Student: Which surface does this 70-residue minibinder cover? Its target is a MarR family transcriptional regulator from Nonomuraea phyllanthi.

The target: MVLNSLAAAEAAGLNATDYHALNLLDLTGPLTSGELAVRAGLTTGATTRLIDRLERGGHARRVPDPADRRKVMVESAGTPEGLIAAARNA

The starting binder: DDDDDDDDIDPEKLKRQFEIMQEIARQAMDRIRAAAKSGSPAATARFAARLLFKLKNAYERYLYLRRKAS

Tutor: The binder's two helices lie across the target's helical stretch from Ala16 to Thr28 and the region around Arg39, while its acidic N-terminal loop reaches target Thr43 and Arg49. All structures and binding changes here come from computation, not measurement. Each mutant is compared with the template, the best design so far.

Student: What does changing binder aspartate 8 to lysine do to the interaction?

Tutor: Nothing notable; it is predicted to hold. This loop residue gives up its salt bridge to target Arg49 but keeps its backbone hydrogen bond with target Thr43. A new salt bridge from binder Asp6 to target Arg53 may compensate.

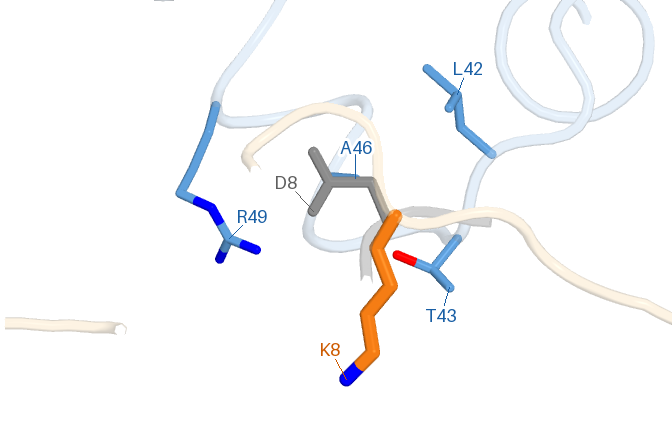
Aspartate 8 to lysine, with the old side chain gray, the new one orange, and target Leu42, Thr43, Ala46 and Arg49 blue. These views use one predicted model apiece and draw its polar contacts as dashes; the discussion ignores those that don't recur across predictions.

Student: Does the aspartate 8 to asparagine mutant bind the target better or worse than the template?

Tutor: Neither; predicted binding is about the same. Asparagine keeps the backbone bond to target Thr43 and hydrogen-bonds to Arg49 in place of the salt bridge, so the charge seems dispensable. The template keeps Asp8.

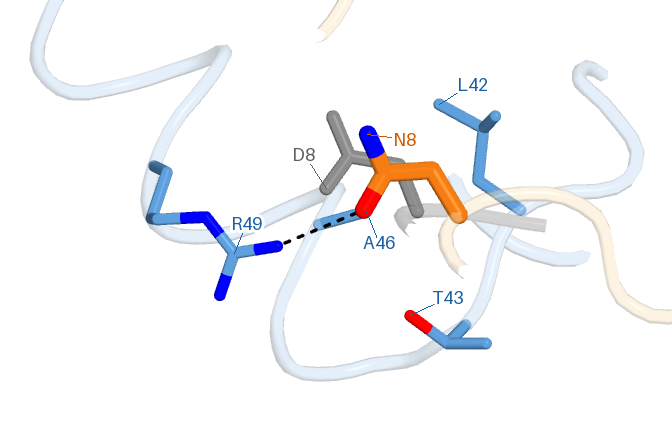
Aspartate 8 to asparagine, near target Thr43, Ala46 and Arg49.

Student: Would leucine 51 to methionine outcompete the template?

Tutor: Yes, it is expected to, and it becomes the template. On the binder's second helix, leucine only grazes target Asp26 and Leu27, whereas methionine settles against Leu27. Its longer, flexible chain probably reaches that hydrophobic surface more easily.

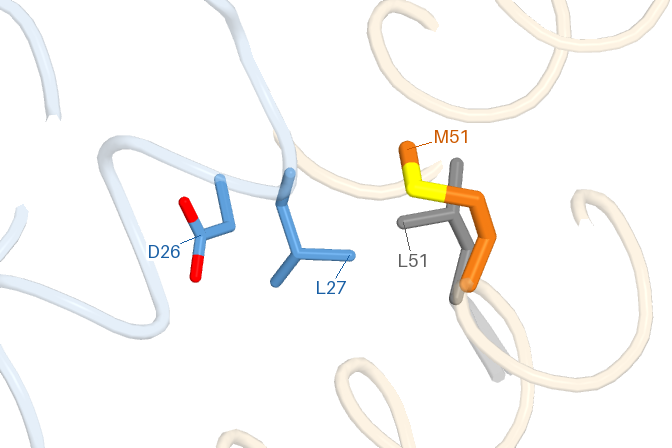
Leucine 51 to methionine, beside target Asp26 and Leu27.

Student: What happens with lysine 54 to asparagine plus arginine 61 to tyrosine?

Tutor: The modelled interaction tightens, and both carry forward. Asn54 trades lysine's salt bridge with target Asp26 for a hydrogen bond. Tyr61 preserves arginine's hydrogen bond to target Thr17 and contact with His20, and adds packing against Ala16 and Thr17. The binder also shifts: its Arg50 pairs with target Asp26, its Asn57 meets target Ser5, and its Asp8 lets go. Neither mutation can take the credit alone.

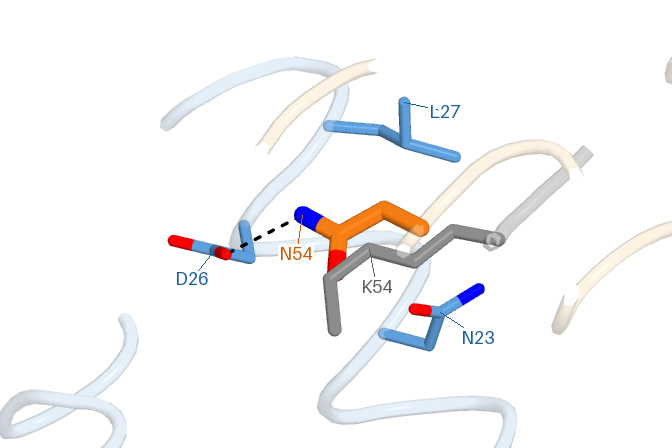
Lysine 54 to asparagine, with target Asn23, Asp26 and Leu27.

Student: I'm considering ordering isoleucine 9 to leucine. Is it better or worse?

Tutor: About the same in the prediction, so the template stands. Neither side chain makes lasting contact with the target from this loop.

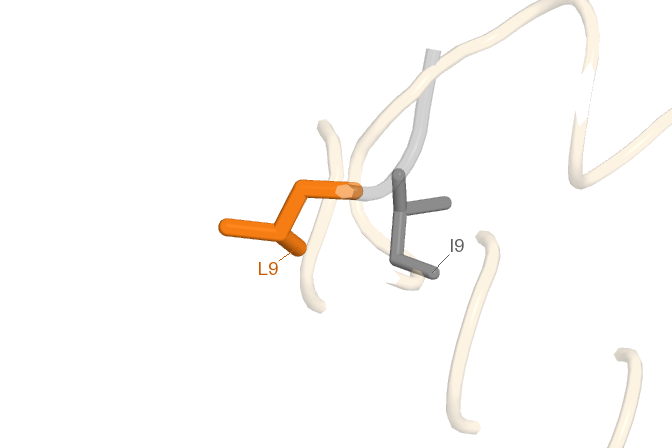
Isoleucine 9 to leucine, with no target residue close enough to draw.

Student: Would aspartate 3 to valine beat the template to the target?

Tutor: Plausibly not; they are computed to be evenly matched, and Asp3 stays. It only brushes target Arg49, so little is lost when valine finds no partner.

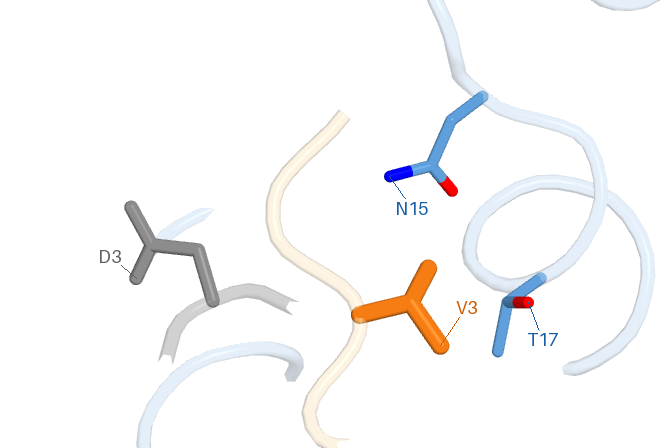
Aspartate 3 to valine, with the old binder overlaid on the new pose near target Asn15 and Thr17.

Student: Tell me what arginine 50 to methionine with glutamate 60 to glycine does.

Tutor: It greatly loosens the predicted interaction, and both are dropped. Met50 cannot form arginine's salt bridge to target Asp26. Gly60 loses glutamate's hydrogen bonds to target Ser5 and its contact with Leu3. The binder moves, and its Asn54 also leaves target Asp26. Either lost anchor could be responsible, and glycine may weaken the helix too.

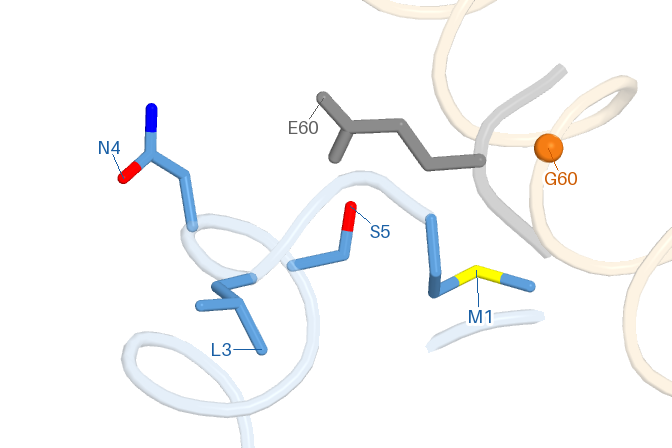
Glutamate 60 to glycine, facing target Met1, Leu3, Asn4 and Ser5.

Student: Is glutamine 17 to leucine with arginine 50 to alanine a better or worse binder?

Tutor: Far worse; predicted binding drops sharply, so the template stays. Leucine cannot make glutamine's hydrogen bond to the backbone of target Val38, and alanine forfeits the salt bridge to Asp26. In the shifted pose, binder Asn54 and Asn57 lose hydrogen bonds as well. Both mutants lacking Arg50 fare badly, which suggests that it matters, though neither isolates it.

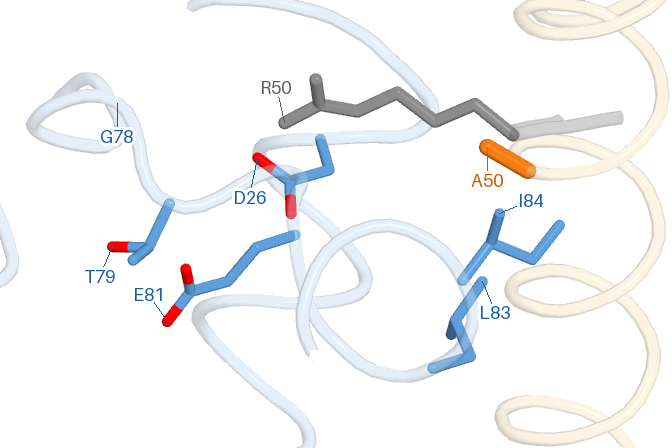
Arginine 50 to alanine, with target residues including Asp26, Thr79 and Ile84.

Student: Would asparagine 57 to tyrosine outcompete the template?

Tutor: No, it is predicted to lose by a wide margin. Tyrosine touches more of the target, adding Tyr19 and His20, but lacks asparagine's hydrogen bond to Asn23. The binder shifts, and its Glu60 loses target Leu3 and the Ser5 backbone. The ring may be too bulky to let its neighbours sit properly, and Asn57 stays.

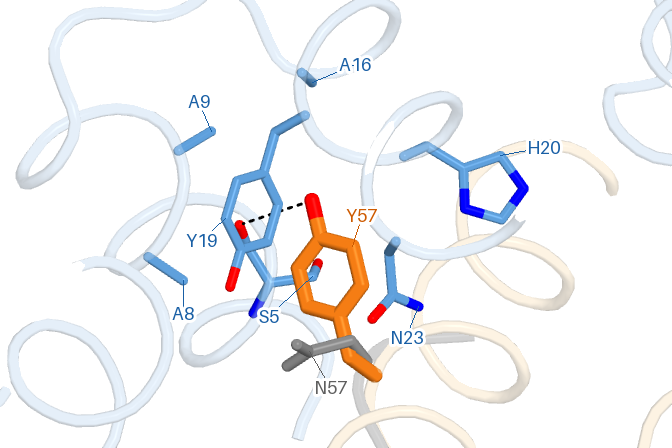
Asparagine 57 to tyrosine, among target Ser5, Tyr19, His20 and Asn23.

Student: What do aspartate 1 to serine and isoleucine 24 to valine do together?

Tutor: They tighten the computed interaction and join the template. Position 1 has no stable contact either way, and valine rests against target Leu27 and Thr28 just as isoleucine does. The contacts don't explain this gain.

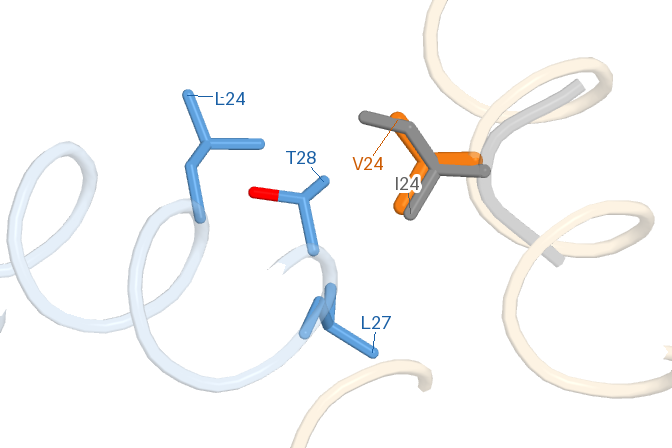
Isoleucine 24 to valine, beside target Leu24, Leu27 and Thr28.

Student: If I order arginine 31 to glutamine, should I expect better or worse binding?

Tutor: Much worse, by prediction, so Arg31 stays. From the first helix, it hydrogen-bonds to the backbone of target Asp26 and Leu27, where a target helix ends. Glutamine makes no lasting contact, the pose changes, and binder Leu55 leaves target Leu27. Arginine's length and positive charge probably suit the carbonyls exposed at that helix end.

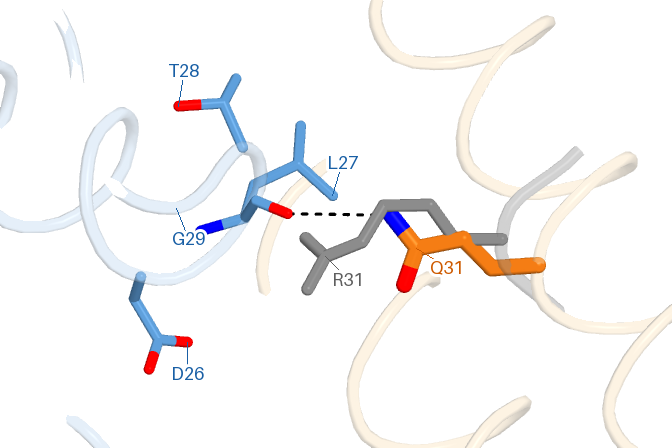
Arginine 31 to glutamine, near target Asp26, Leu27, Thr28 and Gly29.

Student: Could alanine 58 to methionine win against the template?

Tutor: Plausibly not; the models look evenly matched, and it isn't kept. Alanine skims target His20, Asn23 and Leu27, while methionine makes fuller contact with Leu27. There seems to be room here, but little reward for filling it.

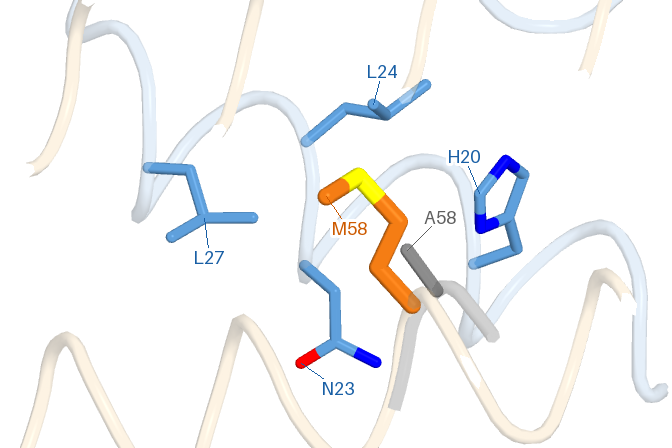
Alanine 58 to methionine, with target His20, Asn23, Leu24 and Leu27.

Student: How do phenylalanine 18 to lysine and tyrosine 61 to phenylalanine affect the interaction?

Tutor: They are predicted to loosen it greatly, and neither is kept. Position 18 has no steady partner on the target before or after. Phe61 still lies against target Ala16 and His20 but has no hydroxyl to bond with Thr17, and binder Tyr64 loses target Ala16. The missing hydroxyl is a plausible cause, though Lys18 might also disturb the binder's own fold.

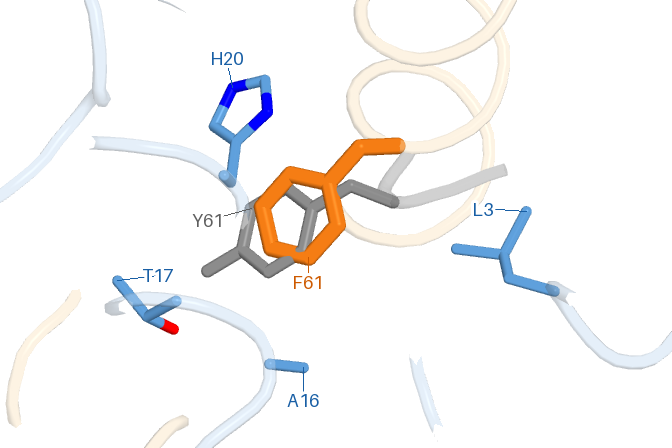
Tyrosine 61 to phenylalanine, near target Leu3, Ala16, Thr17 and His20.

Student: I'm deciding whether to order the aspartate 5 to glutamate mutant. How does it compare with the template?

Tutor: Its modelled binding is about the same, so Asp5 remains. Glutamate reaches target Leu42 where aspartate has no firm contact, and binder Asp3 pairs with target Arg49. These loop contacts apparently add little.

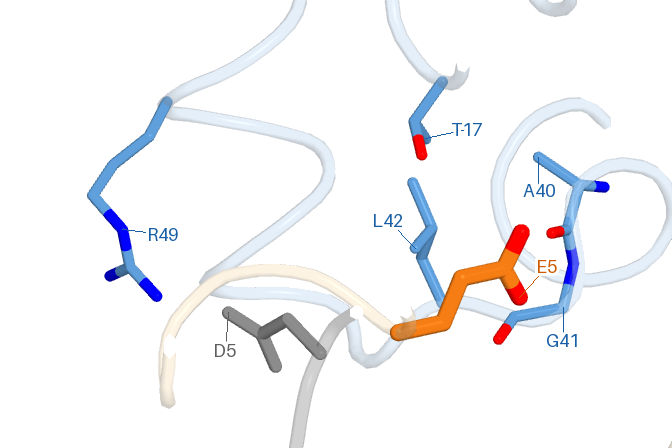
Aspartate 5 to glutamate, with target residues including Thr17, Leu42 and Arg49.

Student: Would arginine 67 to methionine outcompete the template?

Tutor: Probably not; they come out level in the prediction, and the template is unchanged. Methionine loses arginine's contact with target Met1, which seems to be expendable.

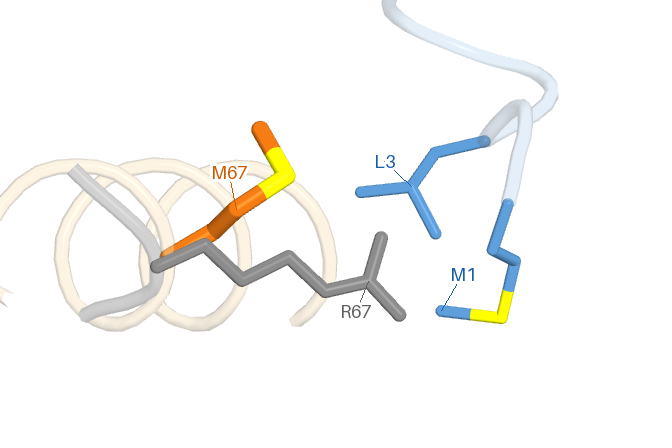
Arginine 67 to methionine, near target Met1 and Leu3.

Student: What does lysine 15 to arginine do alongside alanine 58 to methionine?

Tutor: Nothing notable; the computed interaction holds, and neither is adopted. Position 15 doesn't engage the target with either side chain. Met58 presses against target His20 and Leu27, yet the added contact again brings no clear benefit.

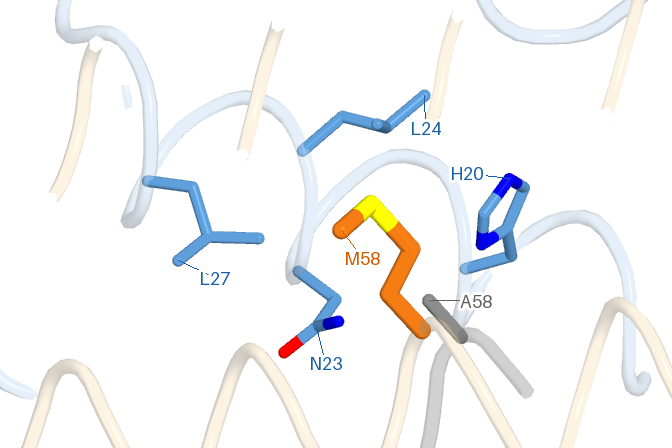
Alanine 58 to methionine, facing target His20, Asn23, Leu24 and Leu27.

Student: I'm weighing lysine 13 to arginine with glutamate 60 to asparagine. Better or worse?

Tutor: Far worse in predicted binding, so both are left behind. Arg13 loses lysine's hydrogen bond to the backbone of target Gly41. The shorter Asn60 only grazes target Val2 and Ser5, without glutamate's hydrogen bonds to Asn4 and Ser5. This fits the glycine result in suggesting that Glu60 is an anchor, though each mutant carries another mutation.

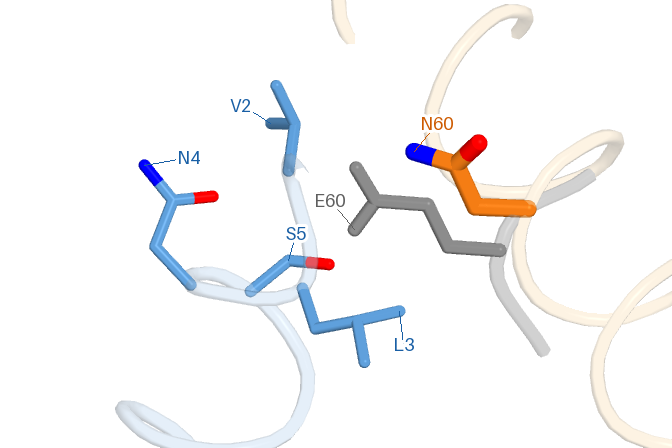
Glutamate 60 to asparagine, beside target Val2, Leu3, Asn4 and Ser5.

Student: Would valine 24 to tyrosine plus tyrosine 61 to phenylalanine beat the template?

Tutor: No, it is expected to lose, and the template stands. Tyr24 adds target Leu24 and Arg39 to valine's contacts, while Phe61 keeps its packing but loses the hydrogen bond to target Thr17. That points again to the hydroxyl, although the bulk at position 24 could contribute.

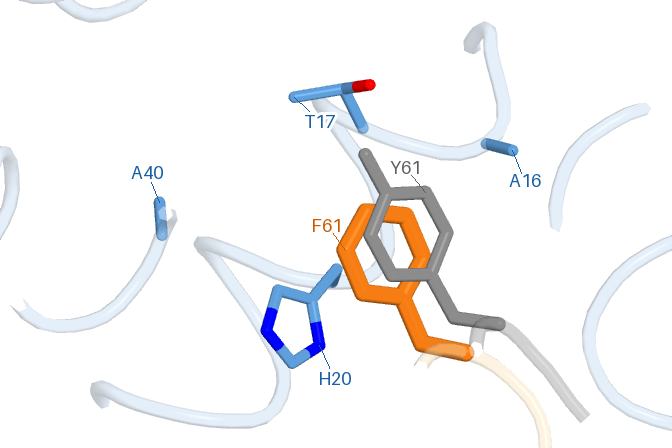
Tyrosine 61 to phenylalanine, with target Ala16, Thr17, His20 and Ala40.

Student: What does glutamine 27 to tryptophan do to the interaction?

Tutor: It tightens it in the prediction and is kept. Glutamine scarcely reaches target Thr28 and Arg39, whereas tryptophan lies against both, and binder Arg31 gains packing with target Leu27. The broad ring probably suits threonine's methyl group and arginine's long, flat-tipped side chain.

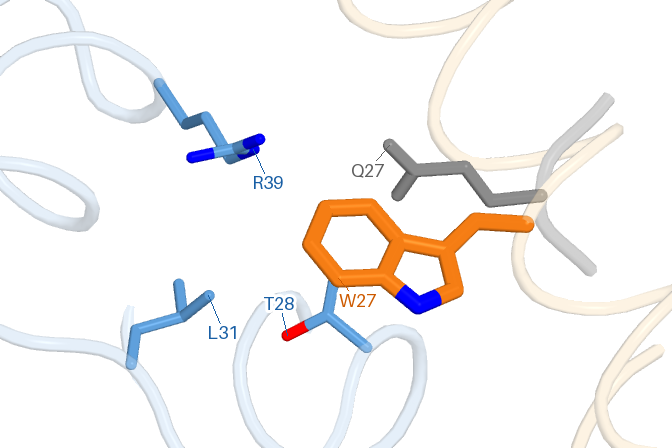
Glutamine 27 to tryptophan, with target Thr28, Leu31 and Arg39.

Student: Which design is best overall?

Tutor: That one, which is predicted to bind far better than the start. It carries Ser1, Val24, Trp27, Met51, Asn54 and Tyr61.

Its sequence: SDDDDDDDIDPEKLKRQFEIMQEVARWAMDRIRAAAKSGSPAATARFAARMLFNLKNAYEYYLYLRRKAS

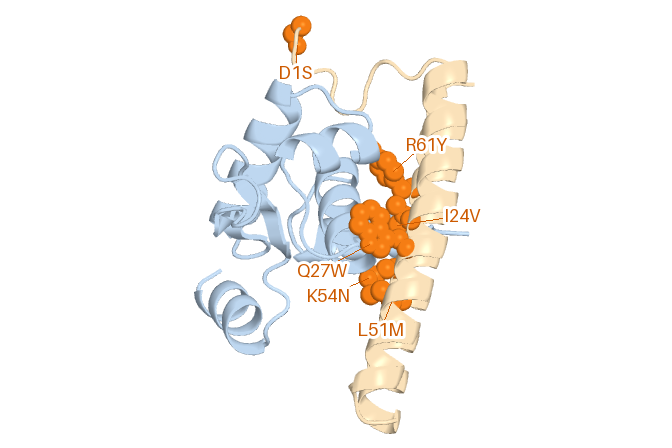
The final complex, with the target pale blue, the binder pale orange, and side chains that differ from the start as orange spheres.

Student: So what does this target want from a binder?

Tutor: The predictions favor hydrophobic cover over target Leu27 and Thr28, from binder Val24, Met51 and Leu55, with a broad ring at 27 extending to target Arg39. Around that patch they favor well-placed polar groups: binder Arg31 at the backbone of target Asp26 and Leu27, and a compact Asn57 at target Asn23. Paired mutations suggest, less certainly, a positive Arg50 for target Asp26 with Asn54 nearby, a long Glu60 for target Ser5, and the hydroxyl of Tyr61 for target Thr17.

They show little gain from single changes in the acidic loop or from enlarging binder position 58. They disfavor shortening the polar anchors, removing their bonding groups, or putting a bulky ring at 57, even when it touches more of the target.